# Side-chain changes in a minibinder for CysO

The target, sulfur carrier protein CysO: MSATLRLPAVLARAAGGTTVHEVRGATVGEVVAEVAGRFPELGTRLRDARGEPYPYVMFYLDDEDIRFQQGFATPVPDGAEIVVVPAIAGG

The starting binder, 93 residues long: NKATKEDKRRIFRFHIKLADEEEIAATALTKIIYHVMKGTGADEIARHGTIVFENLNEENRKEFIKVVKLMIKMTDKKEIRKALREVVKKFEN

The predicted pose of the binder on its target:
């Protein structure tokens, strides 16, 4: 199934300069893994070396923070939009 | 009196806008949102509220205050609601 990943400009620089990407995955974690495969630098900004989301990187699935759902295991419906809003690490 | 889906959407759209336009303010707003959702860090909310406000133009400052009012509806933690109300009180005038 396909969904949309929306990135702010600061992250889009690590993703070929494009802010909106068609992505695939049954869960948010699978979407992140797919896009990290295409853009390794972006991947390092979305998840740590253990594959866990960073505390100050927000993932919104259709206006809901995935941490109050199932985190990276949160299912991604067909046609859903995932929005990433980062903060600088270490704050 | 909980935040509606549309309330939350307004908050995150503003956050995304700031991430593209005002990186320092967007970073501080990320930390505010984090602490609101976690239910801790009232002093961090106050500190980052000042950072957001001081790094915005007048139009975005008005929207920030509206967004903070909506975030009050995202928590039932009294200390967090109080911190958010103080941000509004400090900067609305």
């Amino acid at each position: 199934m396909s969904a949309t990943l929306r990135l702010p400009a600061v992250l889009a620089r690590a993703a070929g300069g494009t802010t909106v990407h068609e992505v695939r995955g049954a869960t948010v974690g699978e979407v992140v893994a797919e896009v990290a495969g295409r853009f390794p630098e972006l991947g390092t900004r979305l998840r740590d070396a253990r594959g866990e989301p960073y505390p100050y990187v927000m993932f919104y699935l259709d206006d809901e923070d995935i941490r109050f759902q199932q985190g990276f295991a949160t299912p991604v419906p067909d046609g859903a939009e995932i929005v990433v809003v980062p903060a600088i690490a270490g704050g | 009196n909980k935040a509606t889906k549309e309330d939350k959407r307004r908050i995150f759209r503003f956050h995304i806008k700031l991430a593209d336009e005002e990186e320092i303010a967007a970073t501080a707003l990320t930390k505010i949102i984090y602490h609101v959702m976690k239910g801790t860090g009232a002093d961090e909310i106050a500190r980052h509220g000042t950072i957001v406000f001081e790094n915005l133009n007048e139009e975005n400052r008005k929207e920030f205050i509206k967004v903070v009012k909506l975030m009050i509806k995202m928590t039932d933690k009294k200390e967090i609601r109080k911190a958010l109300r103080e941000v509004v009180k400090k900067f609305e005038n």

The site on CysO centres on strand residues M58, Y60, V83 and V85, bordered by acidic D63 and E64 and by Y56, F68 and A87. The binder meets it with helices 1 and 2.

All structures and binding outcomes here are computed predictions, not measurements. Each round changes the binder and compares the result with the baseline, the best design so far.

## Round 1

Q: Binder R9, in helix 1, forms a salt bridge with target D63, and binder Y34, in helix 2, rests on target Y56. Should R9K with Y34R bind worse than the baseline?

A: No, it should bind about equally, so the baseline stays. K9 pairs with target E64 instead. R34 keeps target Y56 and hydrogen-bonds to the P55 backbone, but approaches positively charged R67. Gains and costs may cancel.

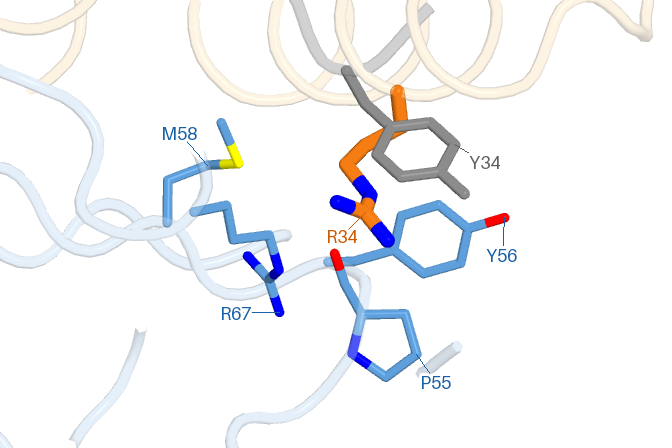
Y34R beside target P55, Y56 and R67, with the old side chain gray, the new one orange and target residues blue. Here and below, any dashes link polar atoms that lie close in one sampled model; the text counts only contacts that most of the models share.

## Round 2

Q: Binder H15, in helix 1, touches target V85. Is H15Y better, worse or the same for binding?

A: Worse, by prediction. The variant has no reliably modelled position on CysO, so its contacts are unknown. The larger ring may not fit against the target's strands.

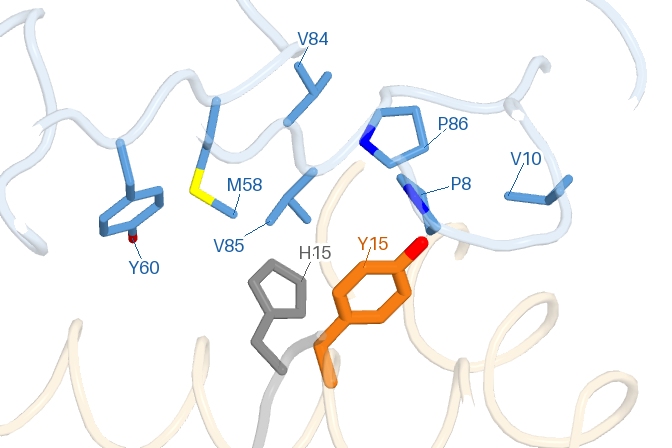
H15Y with target M58, Y60 and V85.

## Round 3

Q: In helix 1, binder R9 pairs with target D63, and binder D20 hydrogen-bonds to the backbone of target A9. Do R9E and D20E make the binder less effective?

A: Yes, it is predicted to be less effective, and its placement becomes uncertain. Glutamate at position 9 plausibly repels the target's acidic loop, though D20E could also contribute.

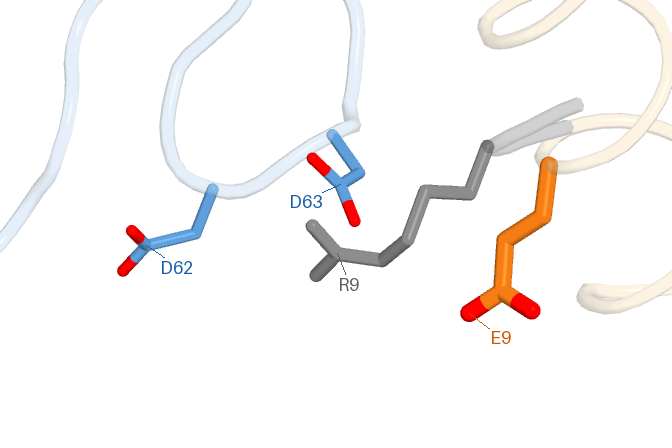
R9E near target D62 and D63.

## Round 4

Q: Binder I16, in helix 1, lies against target V83. How would binding shift with I16W?

A: It would probably not shift, so I16 stays. Tryptophan spreads across target R6, P8, V83 and V85, and the contacts do not explain why this brings no gain.

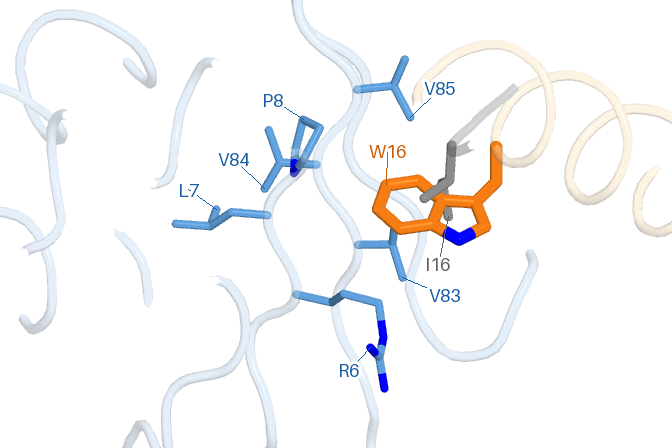
I16W among target R6, P8, V83 and V85.

## Round 5

Q: Binder H15 sits against target V85. Should H15E bind worse than the baseline?

A: Yes, worse binding is predicted, with no dependable bound structure. Since tyrosine also loses, histidine's particular size and hydrogen bonding may matter here.

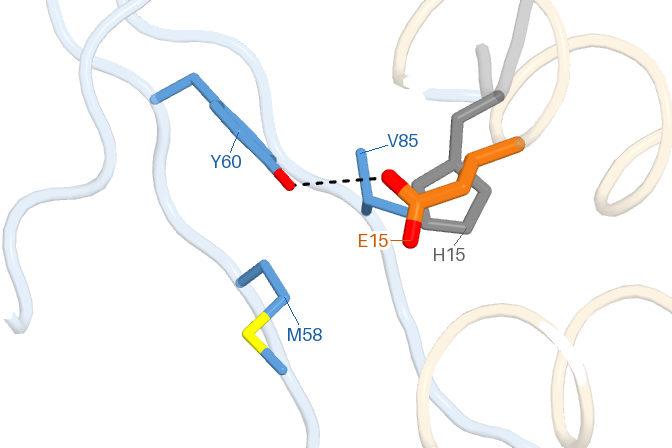
H15E beside target M58, Y60 and V85.

## Round 6

Q: Binder F12, in helix 1, contacts target Y60, D63 and V83. Is F12A better, worse or the same?

A: Far better in the prediction, and it becomes the baseline. Alanine still touches target Y60 and D63. Binder K5 and R9 gain salt bridges to target E64, and binder H15 reaches target M58. Removing the bulky ring probably lets the helix settle more snugly.

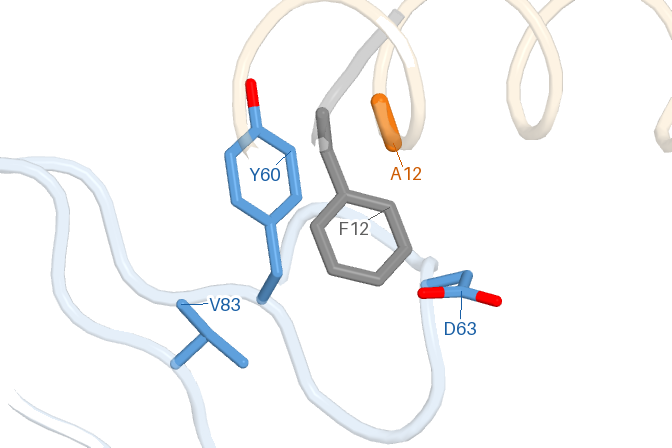
F12A with target Y60, D63 and V83.

## Round 7

Q: Binder K31, in helix 2, leans on target Y56. Does K31I make the binder less effective?

A: No, it is computed to be equally effective, and the baseline stands. Isoleucine touches the same ring, suggesting that this contact needs no charge.

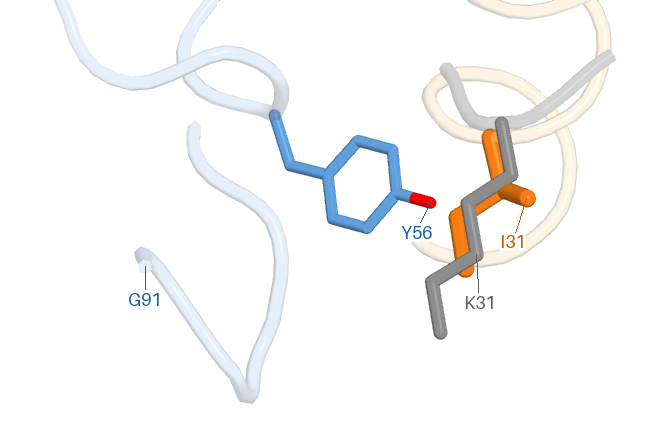
K31I near target Y56 and G91.

## Round 8

Q: Binder T27, in helix 2, touches target I88 and hydrogen-bonds to its backbone. How would binding shift with T27S?

A: It is predicted to strengthen, and T27S is carried forward. Serine keeps both interactions and adds target A87, which binder K31 now also reaches. Losing a methyl group may let the target's tail lie closer.

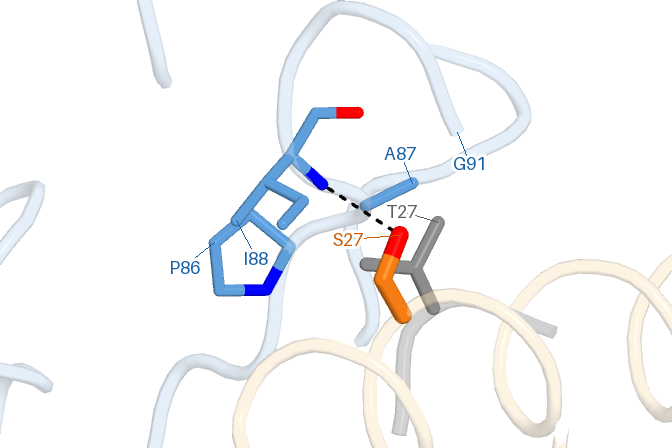
T27S beside target P86, A87 and I88.

## Round 9

Q: Early in helix 1, binder K5 pairs with target E64, and binder K8 touches target F68. Should K5H with K8V bind worse?

A: Yes, it is expected to, so both lysines stay. V8 still meets target F68, while H5 offers target E64 a hydrogen bond in place of a salt bridge. Losing positive charge near the acidic loop is a likely cause, but neither change is tested alone.

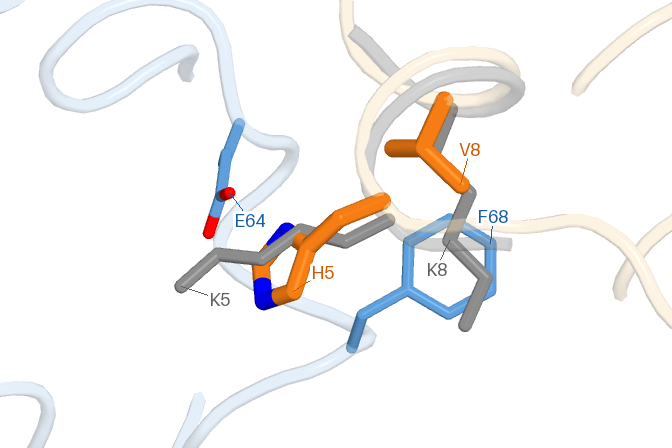
K5H and K8V with target E64 and F68.

## Round 10

Q: Binder A12 touches target Y60 and D63, while binder T30, in helix 2, nestles among target Y56, M58, P86 and A87. Is A12M with T30I better, worse or the same?

A: Far worse, by prediction, and no trustworthy complex emerges. Methionine may restore crowding at position 12, or isoleucine may overfill the space at 30 while removing a hydroxyl. Their effects cannot be separated.

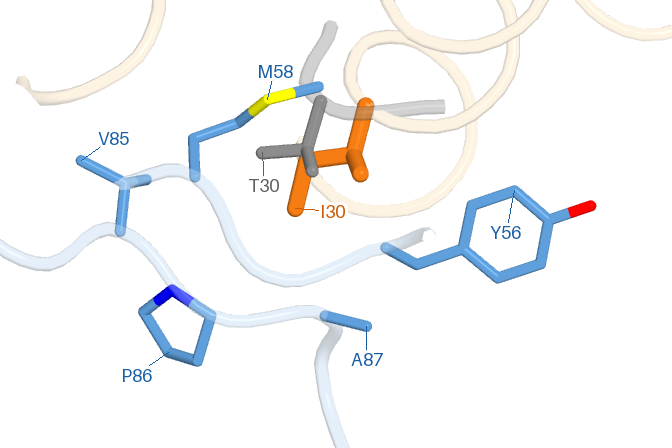
T30I among target Y56, M58, P86 and A87.

## Round 11

Q: Binder H15 now contacts target M58, Y60 and V85, with a hydrogen bond to Y60. Does H15Y make this baseline less effective?

A: Yes, far less effective in the prediction, again without a reliable placement. Tyrosine probably cannot reproduce histidine's close fit and hydrogen bond, even with a small neighbour at position 12.

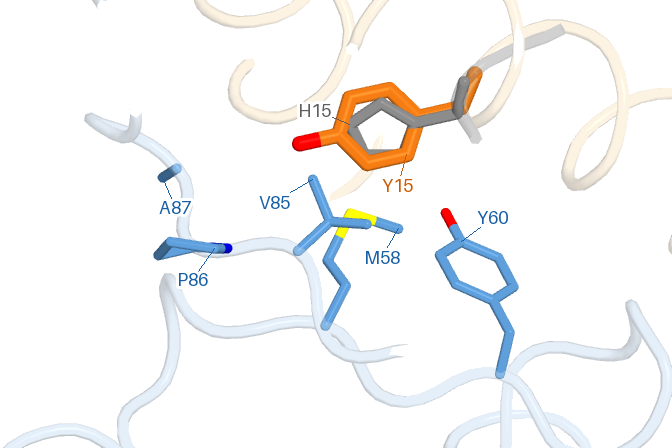
H15Y beside target M58, Y60 and V85.

## Round 12

Q: Binder Y34 lies over target P55 and Y56. How would binding shift with Y34F?

A: No real shift is predicted, so Y34 stays. Phenylalanine keeps both contacts, suggesting that the hydroxyl adds little.

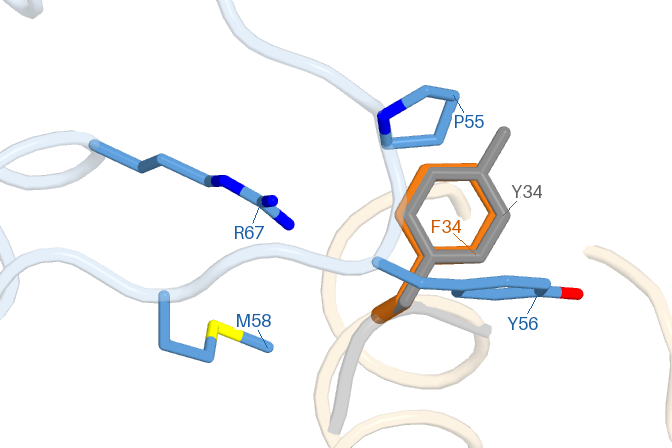
Y34F with target P55 and Y56.

## Round 13

Q: Binder R9 touches target D63 and forms a salt bridge with E64. Should R9K alone bind worse than the baseline?

A: No, about the same is expected, and R9 remains. Lysine makes the same contacts, so either positive side chain seems to serve.

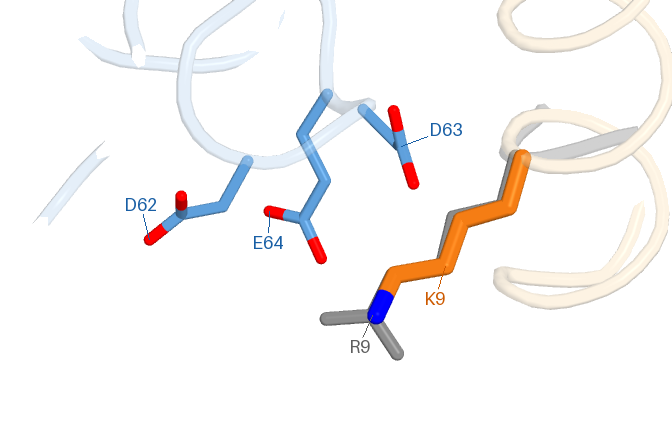
R9K near target D62, D63 and E64.

## Round 14

Q: In helix 2, binder K31 touches target Y56 and A87, and binder M37 touches target R67 and F68. Is K31I with M37E better, worse or the same?

A: Better, as modelled, and both changes enter the baseline. I31 keeps the lysine's contacts. E37 forms a salt bridge with target R67 and still touches F68, though negatively charged D65 is close. Binder T30 gains a hydrogen bond to the backbone of target V85.

K31I alone makes little difference on an earlier baseline, which points to M37E or the combination. A more polar residue may suit this charged edge better than methionine.

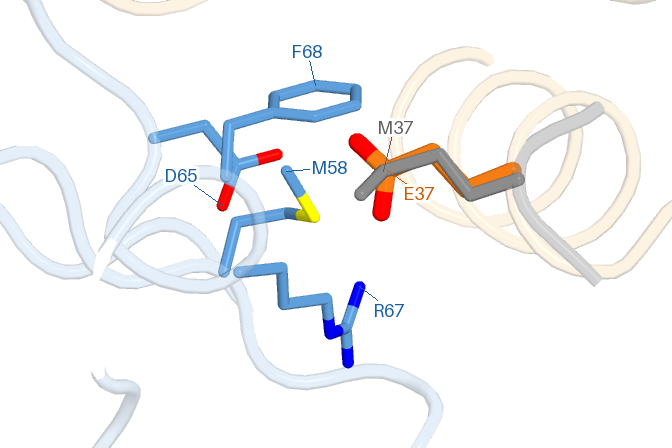
M37E beside target D65, R67 and F68.

## Round 15

Q: Binder I33, in helix 2, rests on target M58, and binder E37 pairs with target R67. Do I33K and E37Y make the binder less effective?

A: No, it is predicted to be equally effective, and neither is kept. K33 retains target M58 and hydrogen-bonds to Y60. Y37 lies against target R67 and F68, while binder K8 loses its contact with F68. The new bond and relief from target D65 may offset the lost salt bridge.

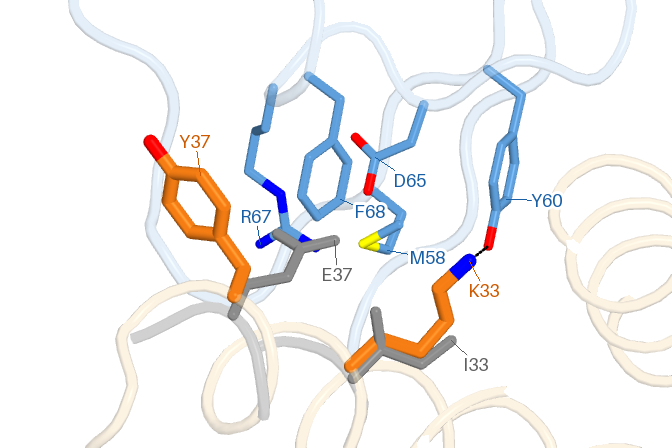
I33K and E37Y with target M58, Y60, R67 and F68.

## Round 16

Q: Binder E37 sits by target D65, R67 and F68, while binder K77, in a loop, makes no lasting target contact. How would binding shift with E37H and K77N?

A: It is expected to hold level, leaving the baseline unchanged. H37 touches target R67, and N77 stays out of steady contact. The salt bridge again looks dispensable, perhaps because repulsion from target D65 disappears with it.

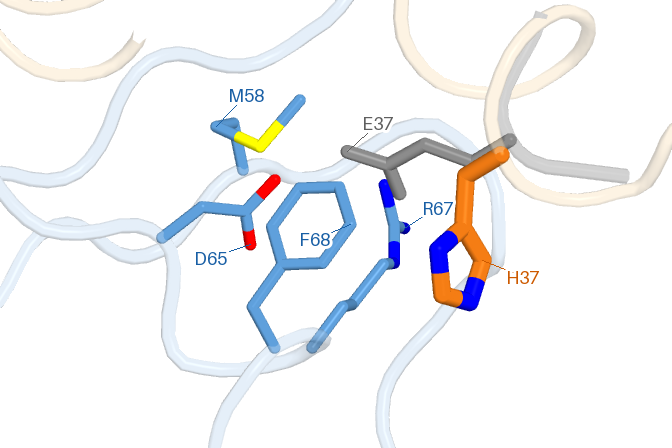
E37H near target D65, R67 and F68.

## What CysO wants from a binder

The best design carries F12A, T27S, K31I and M37E, and is predicted to bind far better than the start: NKATKEDKRRIARFHIKLADEEEIAASALTIIIYHVEKGTGADEIARHGTIVFENLNEENRKEFIKVVKLMIKMTDKKEIRKALREVVKKFEN

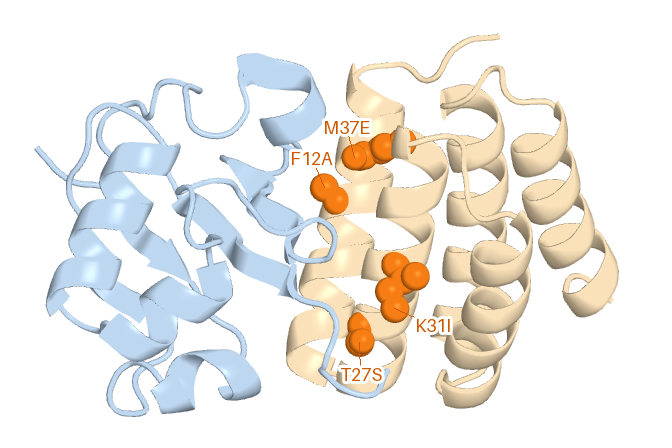
The final complex, with CysO pale blue, the binder pale orange and side chains that differ from the start as orange spheres.

On binder helix 1, the predictions favor small alanine at 12 and histidine at 15, facing the target's strands around Y60. They also favor keeping positive charge at 5, 8 and 9, near the acidic loop, with either lysine or arginine at 9.

On helix 2, they favor serine at 27 and retaining threonine at 30, both hydrogen-bonded to the target's backbone. Isoleucine at 31 does well together with a polar residue at 37, and either tyrosine or phenylalanine at 34 covers target P55 and Y56.

They disfavor bulk at binder position 12 and tyrosine or glutamate at 15. On the weaker evidence of paired changes, they also argue against glutamate at 9 and isoleucine at 30. Extra contact alone, as with tryptophan at 16, brings no predicted gain.